Mutating a nanobody against a bacterial DUF2241 domain-containing protein

Target, a bacterial DUF2241 domain-containing protein: MSGIKDITQLLASMEPTLNPQAFVFCTSQSLTLEQAAALNPLGLFMEAEGITLILTREGAQAAGLDTSSDFRQITLTVHSSLEAVGLTAAIATELAQAGISANVVAAYYHDHIFIPAADAQRALTALTQLQQRSAQA

Starting nanobody, numbered sequentially along the chain: QVQLVESGGGLVQAGGSLRLSCAASRSTSPFFRMGWYRQAPGKQRELVADIIINGFPNYADSVKGRFTIARDNAKNTAYLQMNSLKPEDTAVYYCNAGKGLNGDTELWGQGTQVTVSS

Backbone model:
Amino acid sequence: MSGIKDITQLLASMEPTLNPQAFVFCTSQSLTLEQAAALNPLGLFMEAEGITLILTREGAQAAGLDTSSDFRQITLTVHSSLEAVGLTAAIATELAQAGISANVVAAYYHDHIFIPAADAQRALTALTQLQQRSAQA
Amino acid sequence: QVQLVESGGGLVQAGGSLRLSCAASRSTSPFFRMGWYRQAPGKQRELVADIIINGFPNYADSVKGRFTIARDNAKNTAYLQMNSLKPEDTAVYYCNAGKGLNGDTELWGQGTQVTVSS
């Protein structure tokens, strides 16, 4: 079954990397797109309810936001395809089995996984072990 | 208790200039967003200009190129330079400031009259 074999090879090739910065997810209905972009967000997504922003913890604090529920970013260094099947599901399943909440952003080059800051090291360990298991199969 | 202290309004001939100021009444952390709204008789209050903490402004189309907003974060003060004033700019101008992205801890000034005569 090519889909299962391809998933194993994708998992074996990923190299989870933890970004030293912390991030906050927030939204604004009051900012223009230009003002939102000027905050230098890591990510920006237009929704019907407003503009979603991923800000550094420092940027969110400057914007008057509560930063107690911040996130850490794990990037998978393998180039993800927007057409890839099953990689995101395997990652999310592994983290869910470890009791870790994850927000996955499938960007153009890489998948990025945002984890509550308290769980970030556990998530990095879990994904590294998943990679090692997949590489040894 | 922090309040917004407004100044700079008045009567001016068309084509003239005015500069509005809006400052915090006492020391506090810089506001994330400061700006002005205006309300003419019989009309709804409308945004004129605002500026976020990093200095990036936004202007209503009706004032672009004529008005300039700026801020001094050390003084927690915003300034609105109004040039090439027109009779249709006549309104009460209200300073507005908020500490959060979504307007938490929002403050309003008492308003200052700007009257532009032909």

All structures and binding effects here are computed predictions, not experimental measurements.

Design 1 adds R33I in CDR1 and N58T in CDR2 to the starting nanobody. Together they are predicted to favor binding. N58 lies against target T32, whereas T58 hydrogen-bonds to Q35 on a target helix. R33 has no consistent partner, and I33 only grazes Q35. Binder L101 also gains a backbone hydrogen bond to target S28, while binder I52 loses contact with Q35. The threonine hydroxyl suits a glutamine amide, but neither mutation is tested alone. Both carry forward into the reference, the best design so far, on which each new design is built.

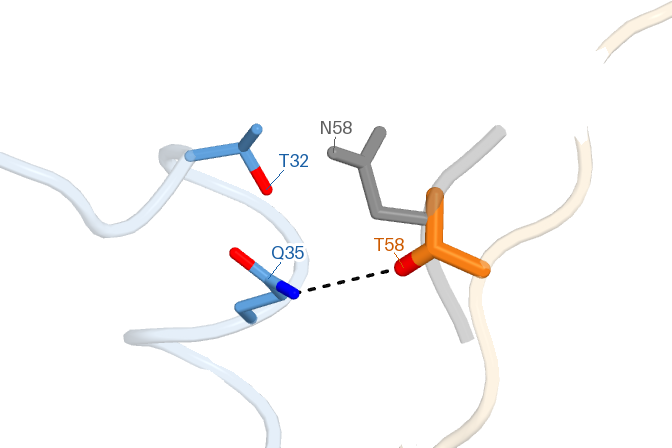
N58T beside target T32 and Q35, with the old side chain in gray, the new one in orange and target residues in blue. Each close-up shows one of several predicted models, with close polar atoms joined by dashes; the text goes by what most predictions agree on, which may be fewer bonds.

Design 2 combines P57A in CDR2 with L101I in CDR3. In this variant, modelled binding is about as strong as in the reference. Neither residue at binder position 57 engages the target. I101 keeps leucine's contacts with target C26, S28 and L65 and its backbone hydrogen bonds to S28 and S30, and adds T27. Binder I53, however, leaves target A62, and binder T58 loses its bond to Q35. The gains and losses may cancel, and the reference stays.

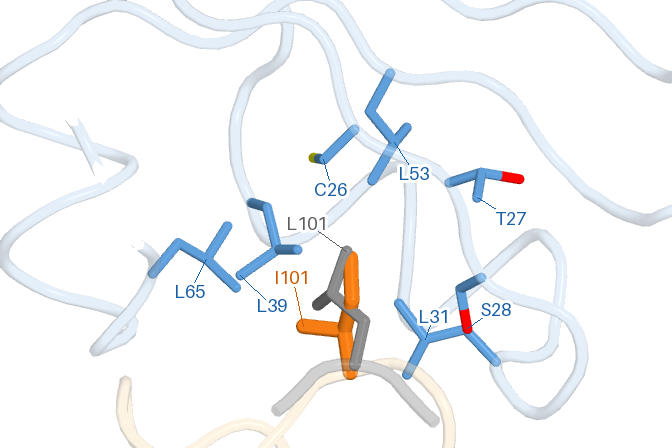
L101I among target residues including C26, T27, S28 and L65.

Design 3 pairs D50K in CDR2 with G100F in CDR3. Its predicted affinity comes out far behind the reference. Binder D50 hydrogen-bonds to target Q35, and binder G100 brushes target L65. The variant cannot be placed reliably on the target, so its contacts are unknown. Lysine cannot accept a hydrogen bond as aspartate does, and phenylalanine adds bulk where there was no side chain, so either could be responsible. Both are dropped.

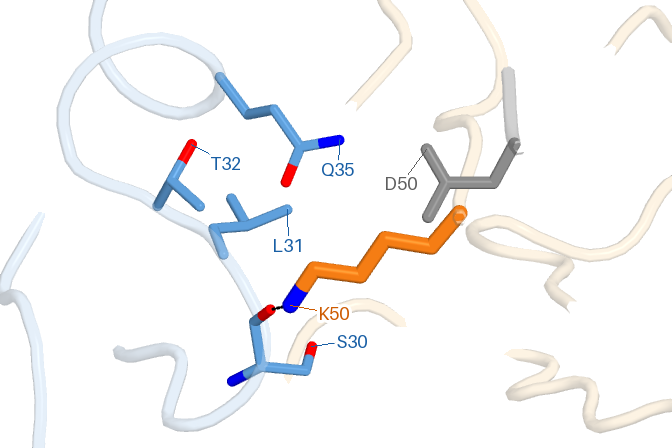
D50K with target S30, L31, T32 and Q35.

Design 4 makes L101I alone. Relative to the reference, it seems to leave predicted complex formation unaffected. Isoleucine still rests against target S28 and L65, trades C26 for L31, and keeps the backbone hydrogen bond to S30 but not the one to S28. This partly hydrophobic patch appears to accept either isomer. The reference keeps leucine.

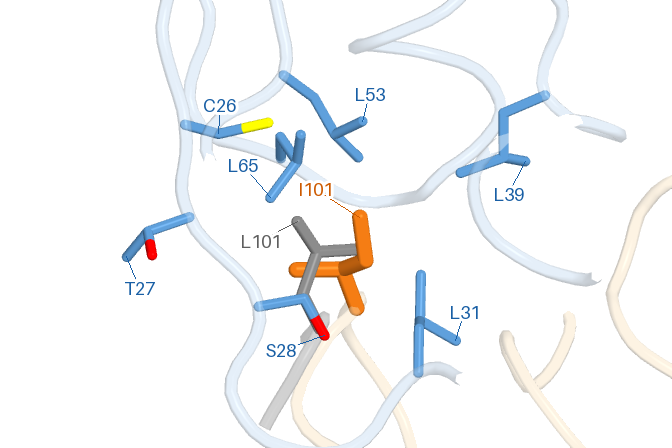
L101I with surrounding target residues, including S28, L31 and L65.

Design 5 introduces D50T and, in CDR3, N102Q. Applied to the reference, the pair strongly disfavors binding in the prediction. Where D50 hydrogen-bonds to target Q35, T50 hardly reaches it. N102 bonds to the backbone of target Q29 in this reference, while the longer Q102 only skims T27. Binder I52 and T58 now lean on Q35, but T58's hydrogen bond is gone, as are the binder's I53 contact with A62 and L101 bond to S30. Losing polar links in both loops probably explains the drop, though each mutation's share is unknown. Neither is kept.

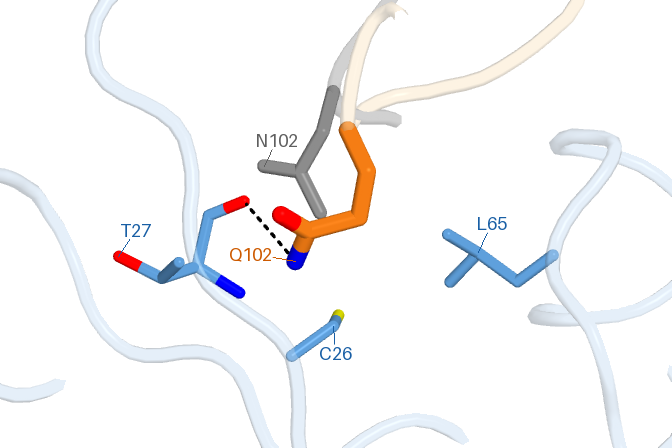
N102Q near target C26, T27 and L65, with the old binder laid onto the new pose.

Design 6 makes I53F in CDR2. In this variant, the computed interaction is weaker than in the reference. I53 sits against target A62 and A63, while F53 contacts L39 and A62. Binder I52 loses L39, and binder L101 gives up its backbone hydrogen bonds to S28 and S30 while gaining one to A63. The ring may be too large here, displacing its neighbor and shifting CDR3. I53 stays.

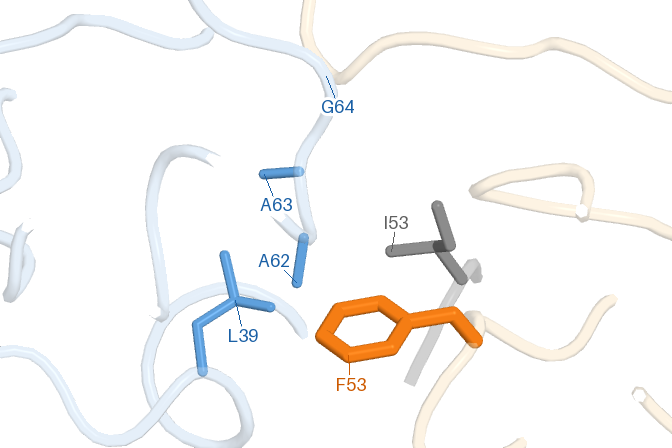
I53F beside target L39, A62, A63 and G64.

Design 7 makes I52L in CDR2. Set against the reference, its predicted affinity comes out ahead. I52 contacts target L39, whereas L52 lies against Q35, one helical turn away. Binder L101 exchanges its hydrogen bond to S28 for one to the backbone of A63, and binder F32 loses target L31. Moving the side-chain branch outward may fit better around Q35, which binder D50 and T58 already hold. This design becomes the reference.

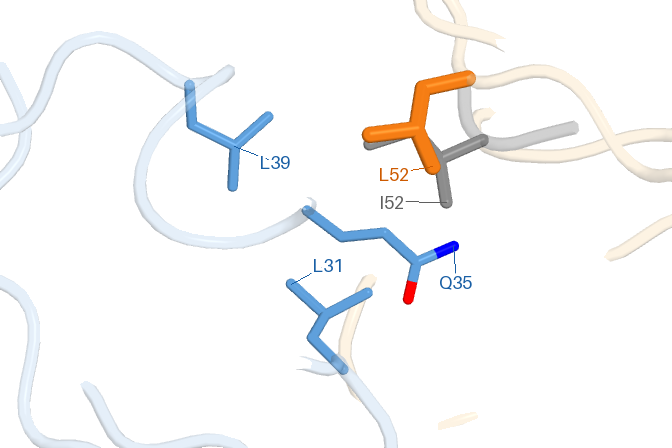
I52L with target L31, Q35 and L39.

Design 8 makes K99R in CDR3. Relative to the reference, modelled complex formation seems unchanged. Lysine and arginine both make only glancing contact with target A63 and G64, so the swap keeps the charge and finds no new partner. K99 stays.

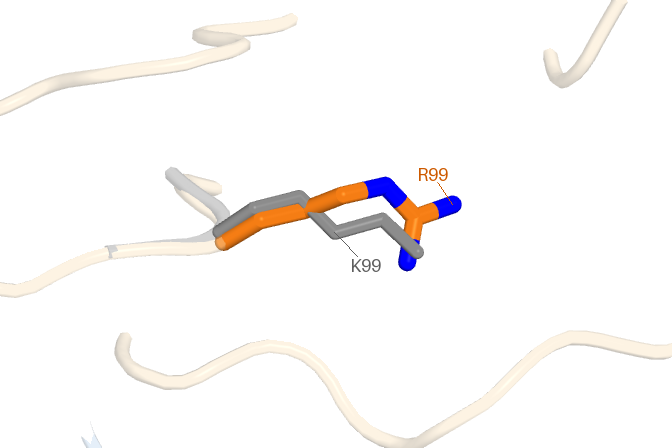
K99R, with no target residue close enough to be drawn.

Design 9 makes P30S in CDR1. Applied to the reference, it is predicted to be roughly binding-neutral. Neither side chain has a lasting contact with the target, and proline's rigidity appears unnecessary here. The mutation is not carried forward.

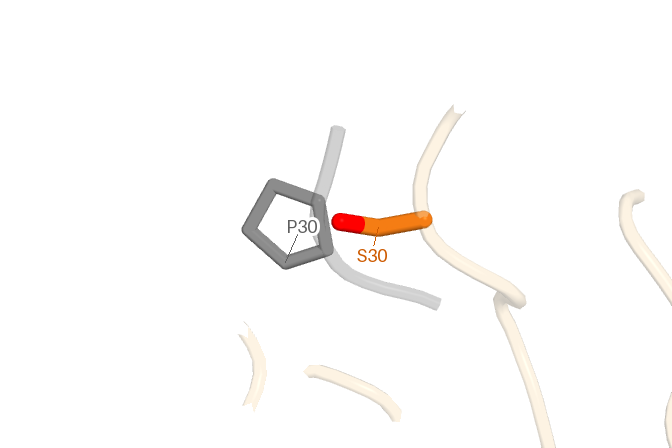
P30S, with no target residue within drawing distance.

Design 10 combines G98A and L101I, both in CDR3. In this variant, predicted binding is stronger than in the reference. Binder position 98 stays off the target either way. I101 reproduces leucine's contacts with target S28, L31 and L65 and its backbone hydrogen bonds to S30 and A63, while binder F32 regains L31. Alanine may steady the loop by restricting its backbone. L101I alone is neutral on an earlier reference, which points toward G98A or the combination, but G98A is not isolated. Both enter the reference.

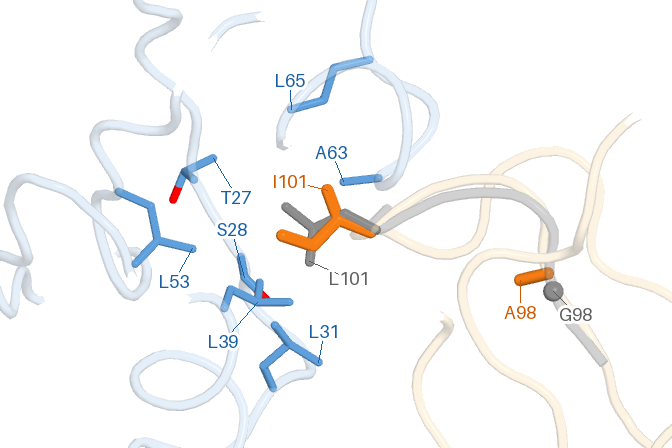
L101I and G98A with target residues including S28, L31, A63 and L65.

Design 11 makes D104S in CDR3. Its computed affinity comes out about even with the reference. D104 just reaches target G64, and S104 has no regular partner, while binder I101 adds contact with target A63. The negative charge seems to contribute little at this edge. The reference is unchanged.

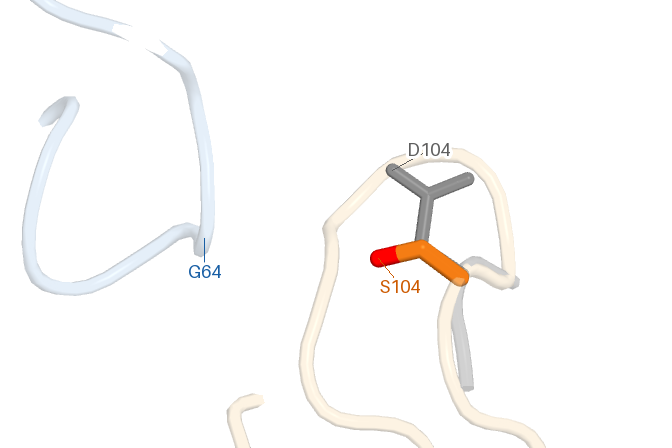
D104S near target G64.

Design 12 pairs F56K with T58S in CDR2. Relative to the reference, they seem to strongly disfavor complex formation in the model. F56 spreads across target E34, Q35 and A38, but K56 retains only A38, with no salt bridge to E34. S58 keeps threonine's hydrogen bond to Q35. Lost aromatic cover on the helix is the likelier cause, although a cost from T58S is not excluded. Both are discarded.

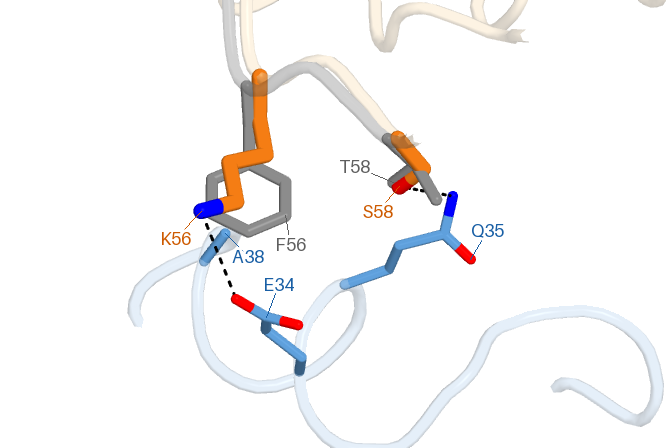
F56K and T58S beside target E34, Q35 and A38.

Design 13 makes D50R alone. Applied to the reference, it is predicted to disfavor binding by a wide margin. Like aspartate, R50 hydrogen-bonds to target Q35, and it adds a bond to the backbone of target S30, while binder F32 loses L31. These contacts do not explain so large a drop. Together with the lysine and threonine designs, the result suggests that this position needs aspartate's short, negatively charged side chain. D50 stays.

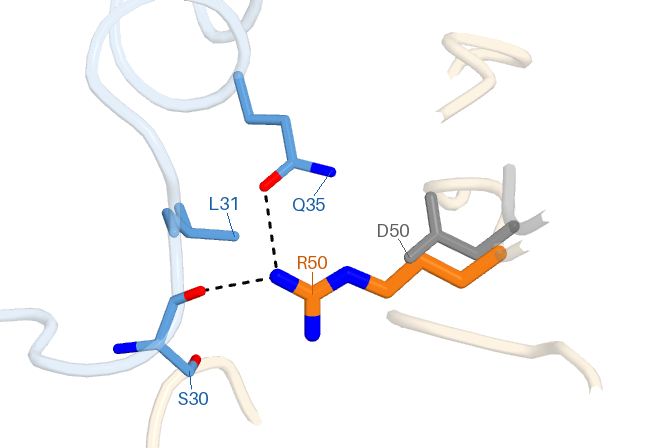
D50R with target S30, L31 and Q35.

Design 14 combines F32P in CDR1 with L52A. In this variant, binding is expected to be much weaker than in the reference. F32 spans target L31, L39 and A63, and L52 rests on Q35, but no dependable arrangement emerges for their replacements. Both mutations remove hydrophobic surface, and proline may also distort CDR1. Their effects cannot be separated, and neither is kept.

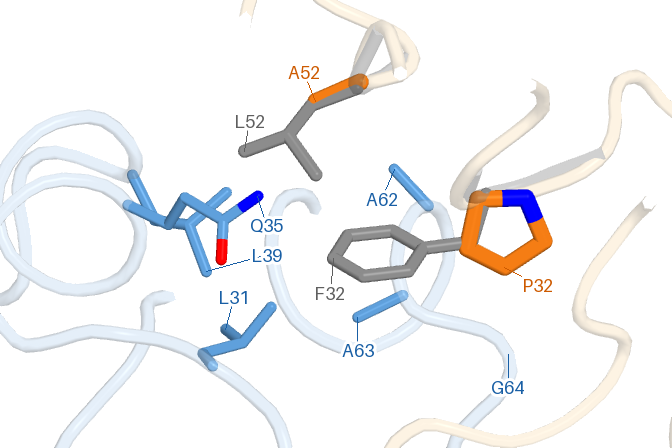
F32P and L52A laid onto the earlier design's pose, near target L31, Q35, L39 and A63.

Design 15 makes I101V and N102I. Set against the reference, its predicted affinity falls far behind. V101 still touches target S28, L31 and L65 but loses the backbone hydrogen bonds to S30 and A63. N102 bonds to the backbone of target T27 in this reference, whereas I102, lacking a polar side chain, merely lies against it. Nonpolar contact alone seems insufficient to anchor CDR3, whichever mutation is chiefly responsible. The reference stands.

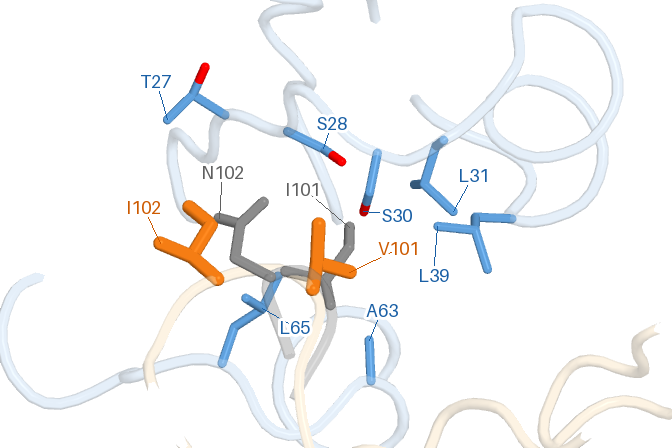
I101V and N102I among target residues including T27, S28, S30, A63 and L65.

Design 16 makes P57A alone. Relative to the reference, it appears to leave predicted complex formation about the same. Although it lies between the binder's contacting F56 and T58, position 57 engages the target with neither side chain, which probably explains the tolerance. P57 stays.

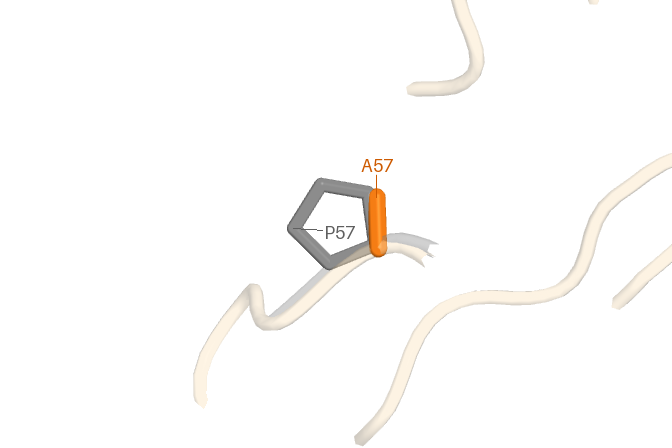
P57A, with no target residue near enough to appear.

Design 17 pairs G100L with D104S. Applied to the reference, they sharply disfavor modelled binding. G100 lightly touches target A63 and G64, and D104 brushes G64, while the variant has no trustworthy placement. Since D104S alone is neutral on this same reference, G100L is the likely cause. Both designs with a large residue at binder position 100 fare badly, suggesting a need for glycine's small size or backbone freedom. Neither mutation is retained.

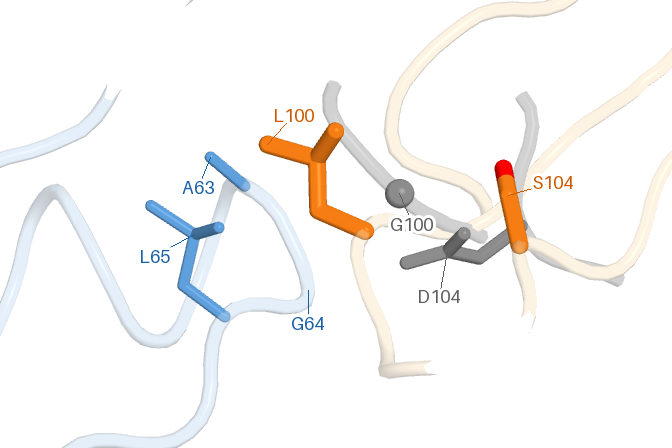
G100L and D104S laid onto the earlier design's pose, beside target A63, G64 and L65.

Design 18 combines L52V and F56N. In this variant, the predicted interaction is far weaker than in the reference. L52 contacts target Q35 and F56 covers E34, Q35 and A38, but the variant's position is too uncertain to assign contacts. Smaller side chains plausibly leave the helix poorly covered, consistent with the F56K and L52A designs, though none of these mutations is tested alone. Both are dropped.

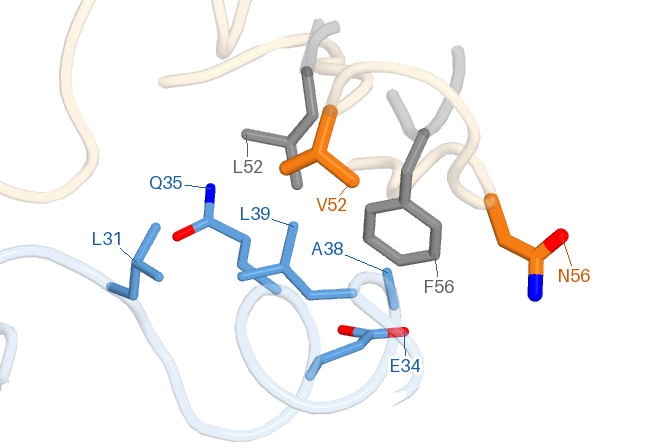
L52V and F56N with target L31, E34, Q35, A38 and L39.

The best design overall is design 10, carrying R33I, I52L, N58T, G98A and L101I. It is predicted to bind far better than the starting nanobody, and its interface is modelled with confidence.

Final sequence: QVQLVESGGGLVQAGGSLRLSCAASRSTSPFFIMGWYRQAPGKQRELVADILINGFPTYADSVKGRFTIARDNAKNTAYLQMNSLKPEDTAVYYCNAAKGINGDTELWGQGTQVTVSS

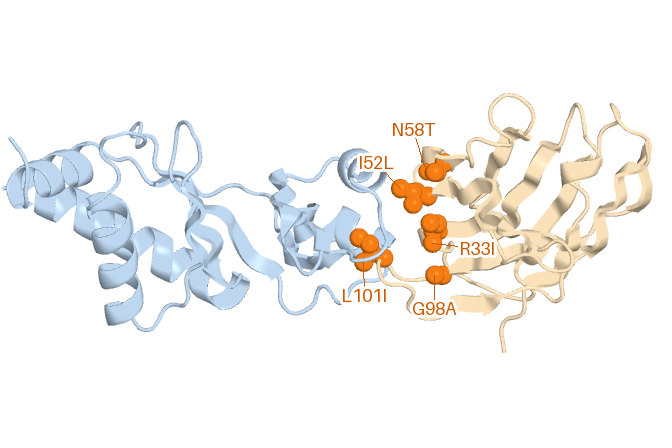
The whole final complex, with the target in pale blue, the binder in pale orange and side chains that differ from the start as orange spheres.

The predictions favor a binder that surrounds target Q35 with short hydrogen-bonding side chains and covers its helix with hydrophobic ones. On the binder, D50 and T58 bond to Q35, leucine fits better than isoleucine at 52, aromatic F56 covers E34, Q35 and A38, and N54 bonds to the backbone of A38. Binder F32 bridges target L31, L39 and A63, while isoleucine at 53 suits the space by A62 better than phenylalanine. In CDR3, the favored arrangement is glycine at 100, isoleucine or leucine at 101 against target S28, L31 and L65, and a polar asparagine at 102 for the backbone of T27. The best version pairs I101 with A98 and preserves the backbone bonds to target S30 and A63.

Binder positions 30, 57, 99 and 104 tolerate the mutations tried without predicted gain. The predictions argue against arginine at 50 and phenylalanine at 53. On evidence from paired mutations, they also discourage lysine or threonine at 50, bulk at 100, smaller or more polar replacements at 32, 52 and 56, and changes that give up CDR3's hydrogen bonds.